# Side-chain swaps in a nanobody against a TBC1 domain-containing protein

The starting design is a 123-residue nanobody (VHH) modelled against a helix and neighbouring strands of a TBC1 domain-containing protein from Sauria. Every structure and outcome here reflects a computed view of the interface, not a laboratory measurement.

Target sequence: MSDDDRKEVVNIQTWINKPDIKHHFPCSEVKESGHMFPSHLLVTTTHMYCLREIVSRKGFAYIQSRQALNAVVKITSKKKHPELITFKYGNSTASGIEILAIERYLIPNAGDATKAIKLQIMKVLDALES

Starting nanobody: EVQLVESGGGLVQPGRSLTLSCAASGFTSDNDVLGWYRQAPGKQRELVAAILDGRTDYADSVKGRFTISRDNAKNSIYLQMNSLRPEDTALYYCAKLAFDSDDDSNGPIKMYWGQGTQVTVSS

Folding the sequences together gives this model.
């Protein structure tokens, strides 16, 4: 039984149309093995979601990940692969950063996506500092 | 060491305009988000406007009245405030959310703040 059997299944169009979704980026989720999965990166005021498309069940996706925007500690890409964006999530402390999760996405027009996400992170970080 | 220095605040009448300036010292990347926050007495600090590489975002209360801009040569941002209202009275802070642009970066995401410049809109 695969790990996918334990993930929540949602209707993609229903999720994209939720009123708190600020951005939607069609993408591919990229695993360390190099396997790519058609996906949707959804950004709310506070969180980022990866909805991984279910090949056998058109219009439906697994909620593959849910990450708080205030947990983003790095956003990087390689010069040779500018559309392949790496998000690192974790904690920043005085002694350094602790990486708790790494997610990679191949995003068409990745520059626009990262700018939108960075702007949203600024809003979230201020709301939590007070 | 990053320092952000605001200027241009003052006392103005309702309906008038004011331009705030913020000079950033130290290294500032095109990947950093720069912006303006404000805090009125007894209120929480709120984002007014932000800019990243030409992309801008504004609080609903200032859309159409305020404009953020960036001059990369001067390492500065500006806030043009038109049609000022008494409710715009606040201490205005320049802010920077730093992101490292290099793939091999080890630096964390960090927020930097200026000291603030007072804007008072009163008859």

Numbering is sequential along each chain, and all swaps are in the binder. Its V33, Y37, L47, L52, L97 and M111 cover the target helix from K115 to D126, while its D53, R55 and D57 form salt bridges with target K115, D112 and K123, respectively. In CDR3, F99 lies between that helix and target I75, and the following residues run along target V72 to K78.

1. If the binder is given D57Y and F99D, it is predicted to bind worse than the starting design, the first baseline. Y57 still touches target K123 but loses the salt bridge. D99 pairs with target K118 and gives up the ring's packing on target I75 and I121. Either loss could explain the decline.

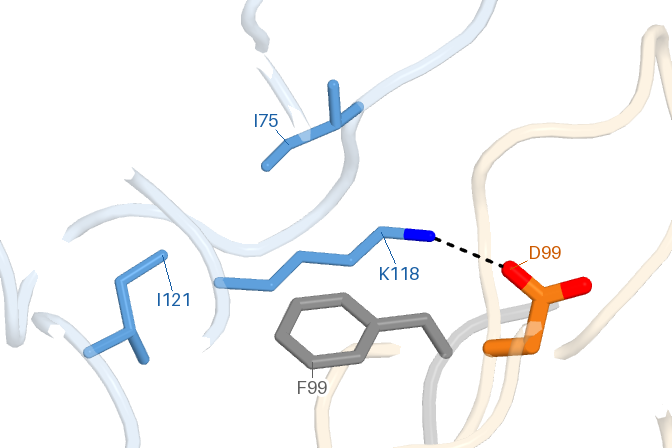
F99D beside target I75, K118 and I121, with the old side chain gray, the new one orange and target residues blue. Here and below, any dashes link polar atoms that lie close in one sampled model; the text counts only contacts that most of the models share.

2. The predicted binding change for V33L with S105D is a large decrease. Residue 33, in CDR1, keeps target M122 but shifts from K118 to L119, which binder L52 releases, suggesting crowding. In CDR3, residue 105 loses its backbone hydrogen bond to target K74. The two effects cannot be separated.

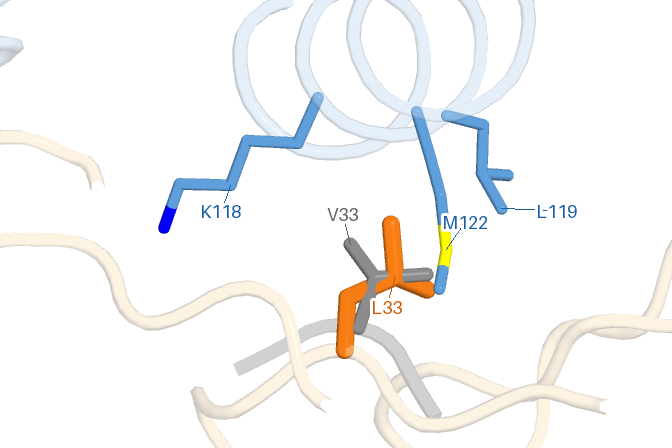
V33L with target K118, L119 and M122.

3. With G35R and G107Y, affinity is expected to fall sharply. The glycines, in CDR1 and CDR3, only graze target M122 and K74, respectively, and the candidate cannot be placed reliably. One or both sites may lack room for a large side chain.

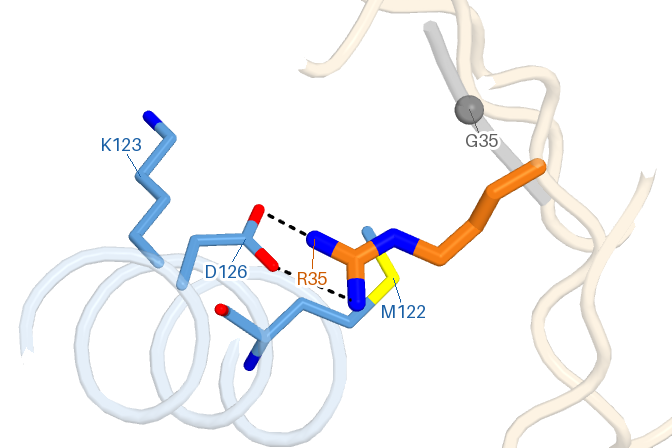
G35R with target M122, K123 and D126.

4. Given L97Y, the binder is predicted to bind far worse. The CDR3 leucine rests on target I121, M122 and L125, whereas tyrosine yields no dependable pose. This nonpolar patch plausibly accommodates a larger, hydroxyl-bearing ring poorly.

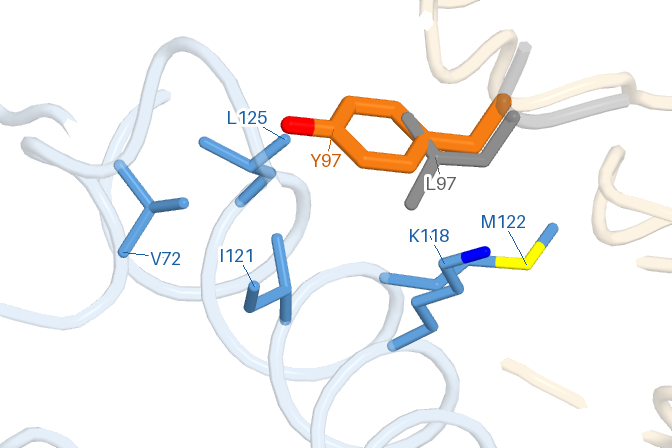
L97Y among target V72, K118, I121, M122 and L125.

5. For V33Y, the computed change is a large loss of binding. Valine fits against target K118 and M122, while the tyrosine version's placement is uncertain. The space against the helix seems too tight for a ring.

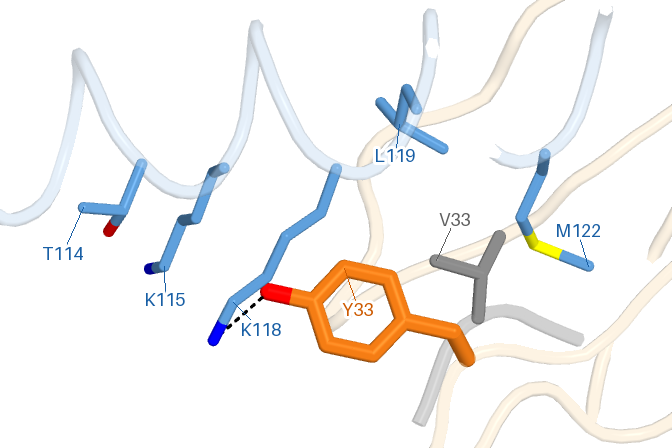
V33Y near target K115, K118, L119 and M122.

6. After D102L, affinity is expected to stay about level, and the swap is not kept. The CDR3 aspartate only brushes target T76 and leucine finds no consistent partner, so this side chain probably contributes little.

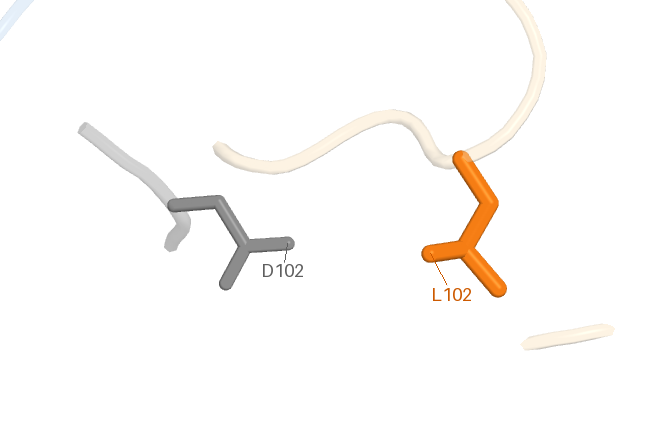
D102L, with the old binder laid onto the new pose and no target residue near enough to draw.

7. If the binder carries L52W and F99W, it is predicted to bind worse. In CDR2, W52 gains a hydrogen bond to the backbone of target K115 but leaves K118, while W99 keeps the partners of F99. Binder R55 loses target A116 and L119, and binder L97 loses target L125, so the added bulk may disturb neighbouring packing.

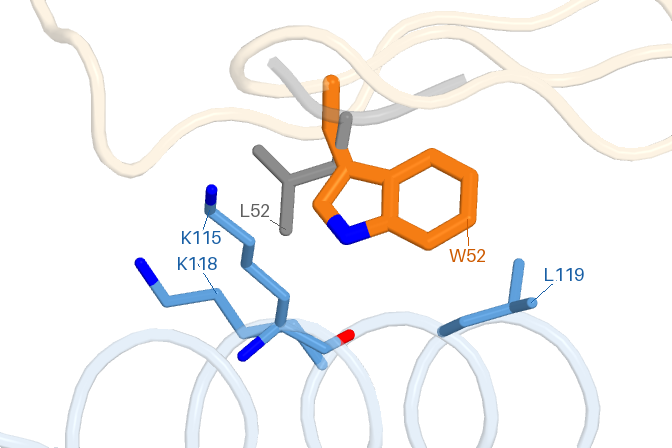
L52W against target K115, K118 and L119.

8. The modelled effect of V33W with P108Q is a steep drop in binding. In the baseline, V33 touches target K118 and M122, and P108 in CDR3 touches target I97. No trustworthy pose emerges afterwards. Crowding at 33 would fit candidate 5, though losing the rigid proline may also matter.

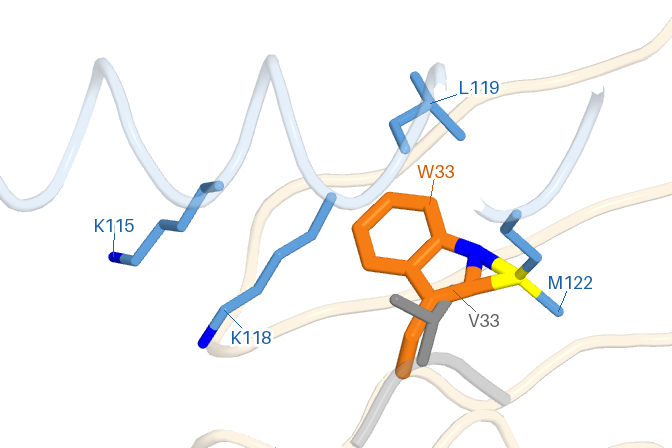
V33W beside target K115, K118, L119 and M122.

9. With D103E, affinity is predicted to rise, and this candidate becomes the baseline. The CDR3 glutamate keeps both the charge and the packing on target S77 and K78. Elsewhere, binder R55 gains a hydrogen bond to the backbone of target D112. Extra reach may help, but the local contacts do not explain the gain.

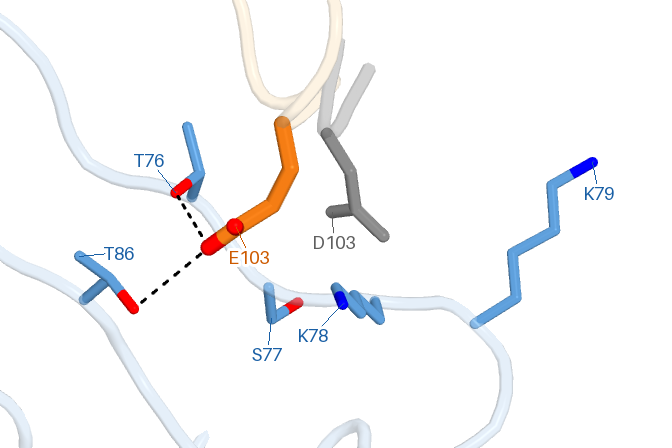
D103E with target T76, S77, K78, K79 and T86.

10. Given F99D and E103Q, the binder is expected to bind far worse. F99 packs on target I75 and K118, and E103 on target S77 and K78, but neither replacement holds a stable contact. Removing the ring and neutralizing the glutamate together appears to release two CDR3 anchors.

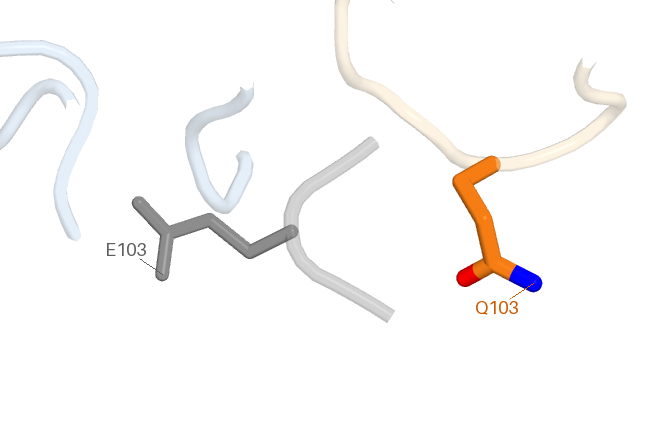
E103Q, with the old binder overlaid on the new pose and no target residue within drawing range.

11. The predicted binding change for S101D is negligible, so the baseline stands. The CDR3 serine has no steady partner, and aspartate merely grazes target T76. Binder D100 and D102 gain backbone hydrogen bonds to target K74, perhaps offsetting those lost from binder R55 and I109 to target D112 and V73.

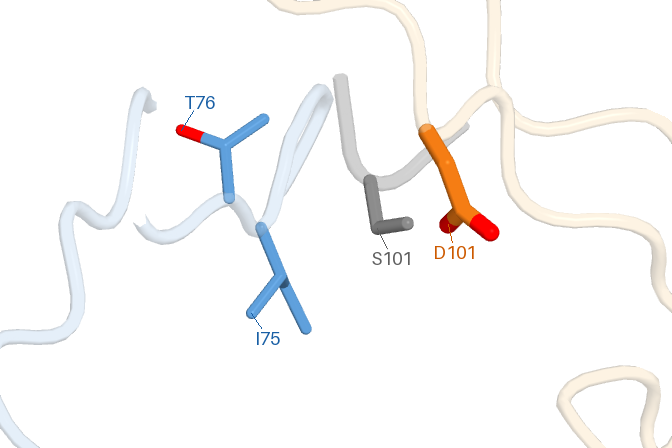
S101D near target I75 and T76.

12. After N106G, affinity is expected to increase, and the swap joins D103E in the baseline. Asparagine only skims target K74 and I97, whereas glycine makes a backbone hydrogen bond to that lysine. Binder S101 and E103 also gain backbone-to-backbone bonds with target S77. Glycine's flexibility plausibly lets CDR3 settle along the strand.

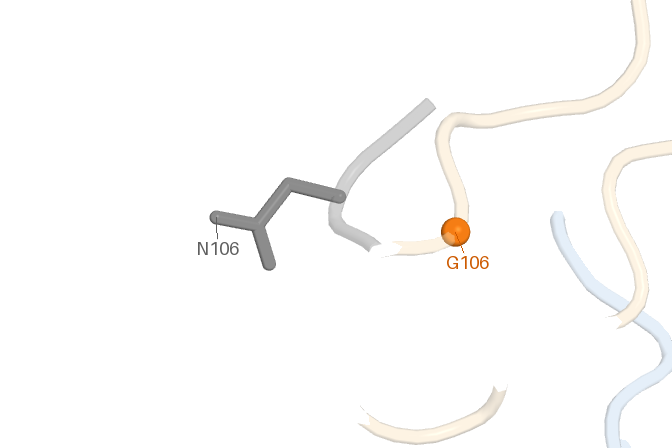
N106G, with the old binder superimposed on the new pose and no target residue close enough to show.

13. If the binder receives A50F, it is predicted to bind worse. The CDR2 alanine scarcely reaches target L119 and M122, while phenylalanine packs on L119 and K123. However, binder R55 loses target L119, and binder E103 loses its backbone bond with target S77. The ring may gain its contacts by nudging the binder out of position.

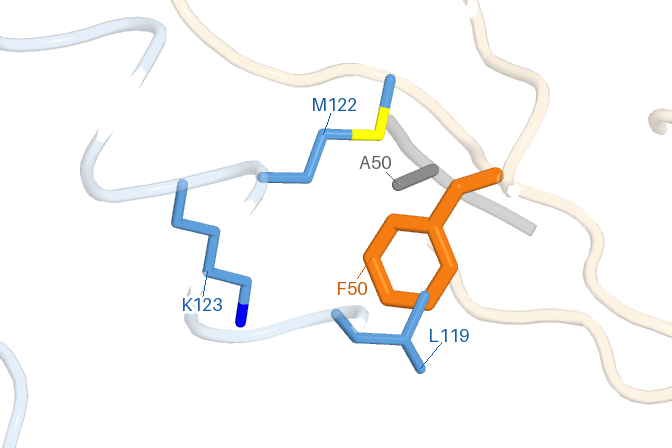
A50F against target L119, M122 and K123.

14. For R55N with I109T, the computed change is a large decrease in binding. In CDR2, N55 loses the salt bridge to target D112 and the packing on A116 and L119. In CDR3, T109 keeps its contacts with target V73 and adds a hydrogen bond, but offers less nonpolar surface. Neither swap is isolated.

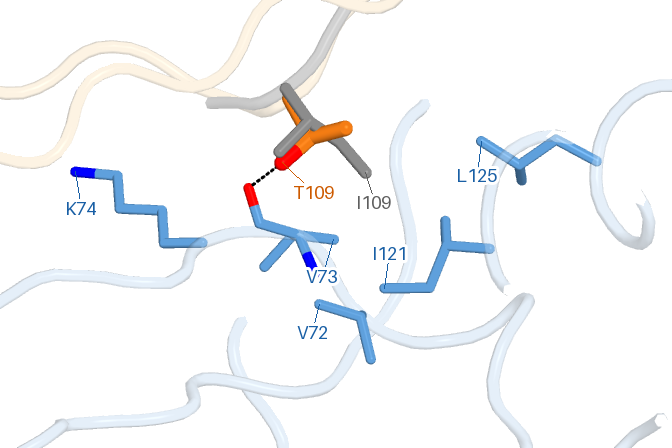
I109T among target V72, V73, K74, I121 and L125.

15. With L52Y and E103T, affinity is predicted to drop steeply. Y52 retains target K115 but loses K118 and L119. The shorter T103 barely reaches target T76 and S77, giving up glutamate's packing and its hydrogen bonds to target S77 and T86. Both the helix side and the strand side lose contacts, and either could be responsible.

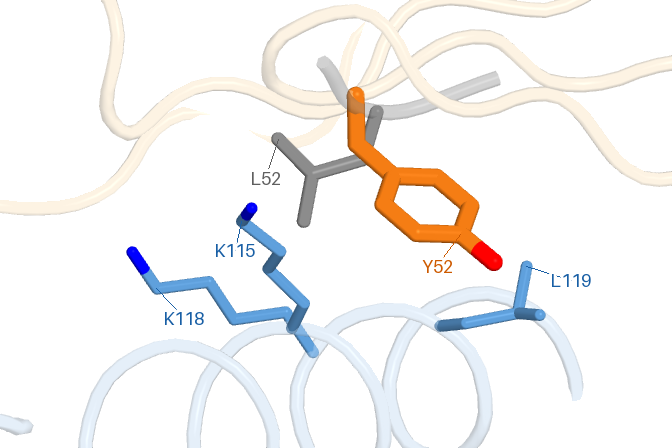
L52Y beside target K115, K118 and L119.

16. Given R55I, the binder is expected to bind about as well, and the baseline is unchanged. Isoleucine forfeits the salt bridge with target D112 and contact with A116, and lies on target K115 and L119. Nonpolar packing apparently compensates for the lost charge pair.

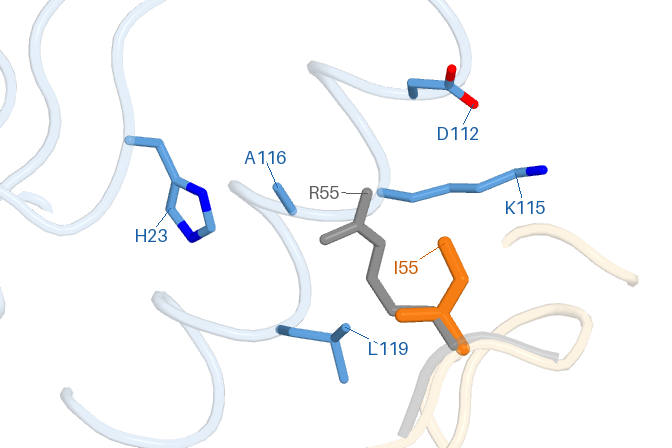
R55I with target D112, K115, A116 and L119.

17. The predicted change for R55I with M111V is an increase in binding, and both swaps are kept. I55 again trades the salt bridge for packing on target K115. In CDR3, residue 111 moves from target M122 to L125. Framework Y37 shifts its packing likewise and gains hydrogen bonds to the backbone of target K123 and L125. Comparison with candidate 16 credits M111V, at least alongside I55, perhaps because the smaller valine lets the helix end sit closer.

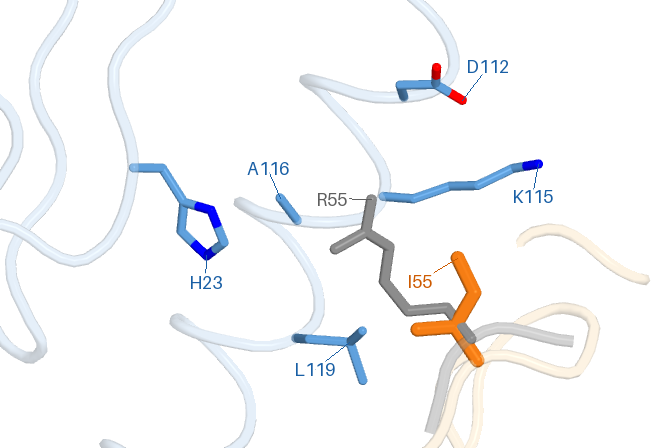
R55I in the double swap, near target D112, K115, A116 and L119.

18. After G35F and F99E, affinity is expected to fall greatly. G35 lightly touches target M122 and F99 rests on target I75 and K118, but the candidate has no reliable pose. Bulk at 35 and an acid at 99 are both plausible causes, consistent with candidates 1, 3 and 10.

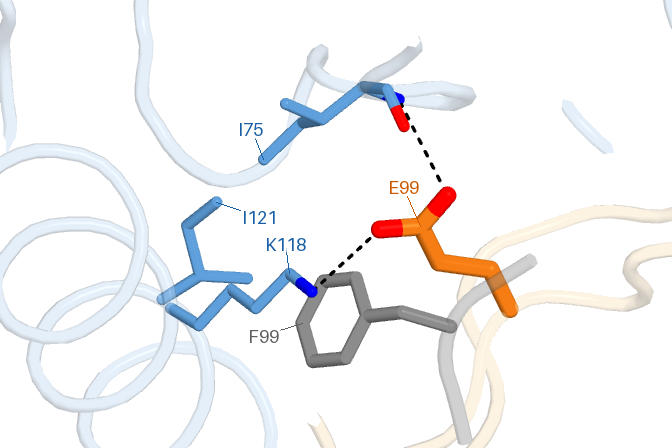
F99E beside target I75, K118 and I121.

The best design overall is candidate 17, carrying R55I, D103E, N106G and M111V. It is predicted to bind far better than the starting design, and its interface is modelled with confidence.

Final nanobody: EVQLVESGGGLVQPGRSLTLSCAASGFTSDNDVLGWYRQAPGKQRELVAAILDGITDYADSVKGRFTISRDNAKNSIYLQMNSLRPEDTALYYCAKLAFDSDEDSGGPIKVYWGQGTQVTVSS

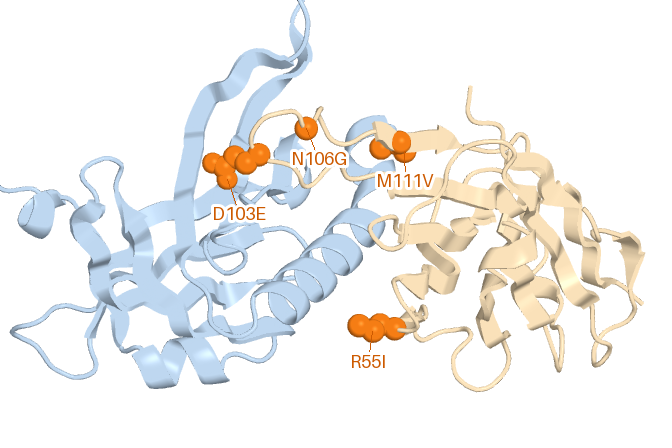
The final complex, with the target pale blue, the binder pale orange and side chains that differ from the start as orange spheres.

Against the target helix, the predictions favor modestly sized aliphatic side chains: binder V33, L52, L97 and V111 cover target L119, I121, M122 and L125 and the stems of K115 and K118. Binder Y37 hydrogen-bonds to the helix backbone, and binder D53 and D57 pair with target K115 and K123. Position 55 accepts arginine or isoleucine, both of which reach target L119.

Toward the strands, they favor a phenylalanine at binder 99 on target I75, glutamate at 103 and aspartate at 104 near target K78, a flexible glycine at 106, and isoleucine at 109, paired through its backbone with target V73.

They disfavor aromatic rings at binder 33, 50 and 97, each of which lowers predicted binding alone. With less certainty, since the evidence comes from paired swaps, they also disfavor bulk at 35 and 52, an acid at 99, and loss of the acid at 103.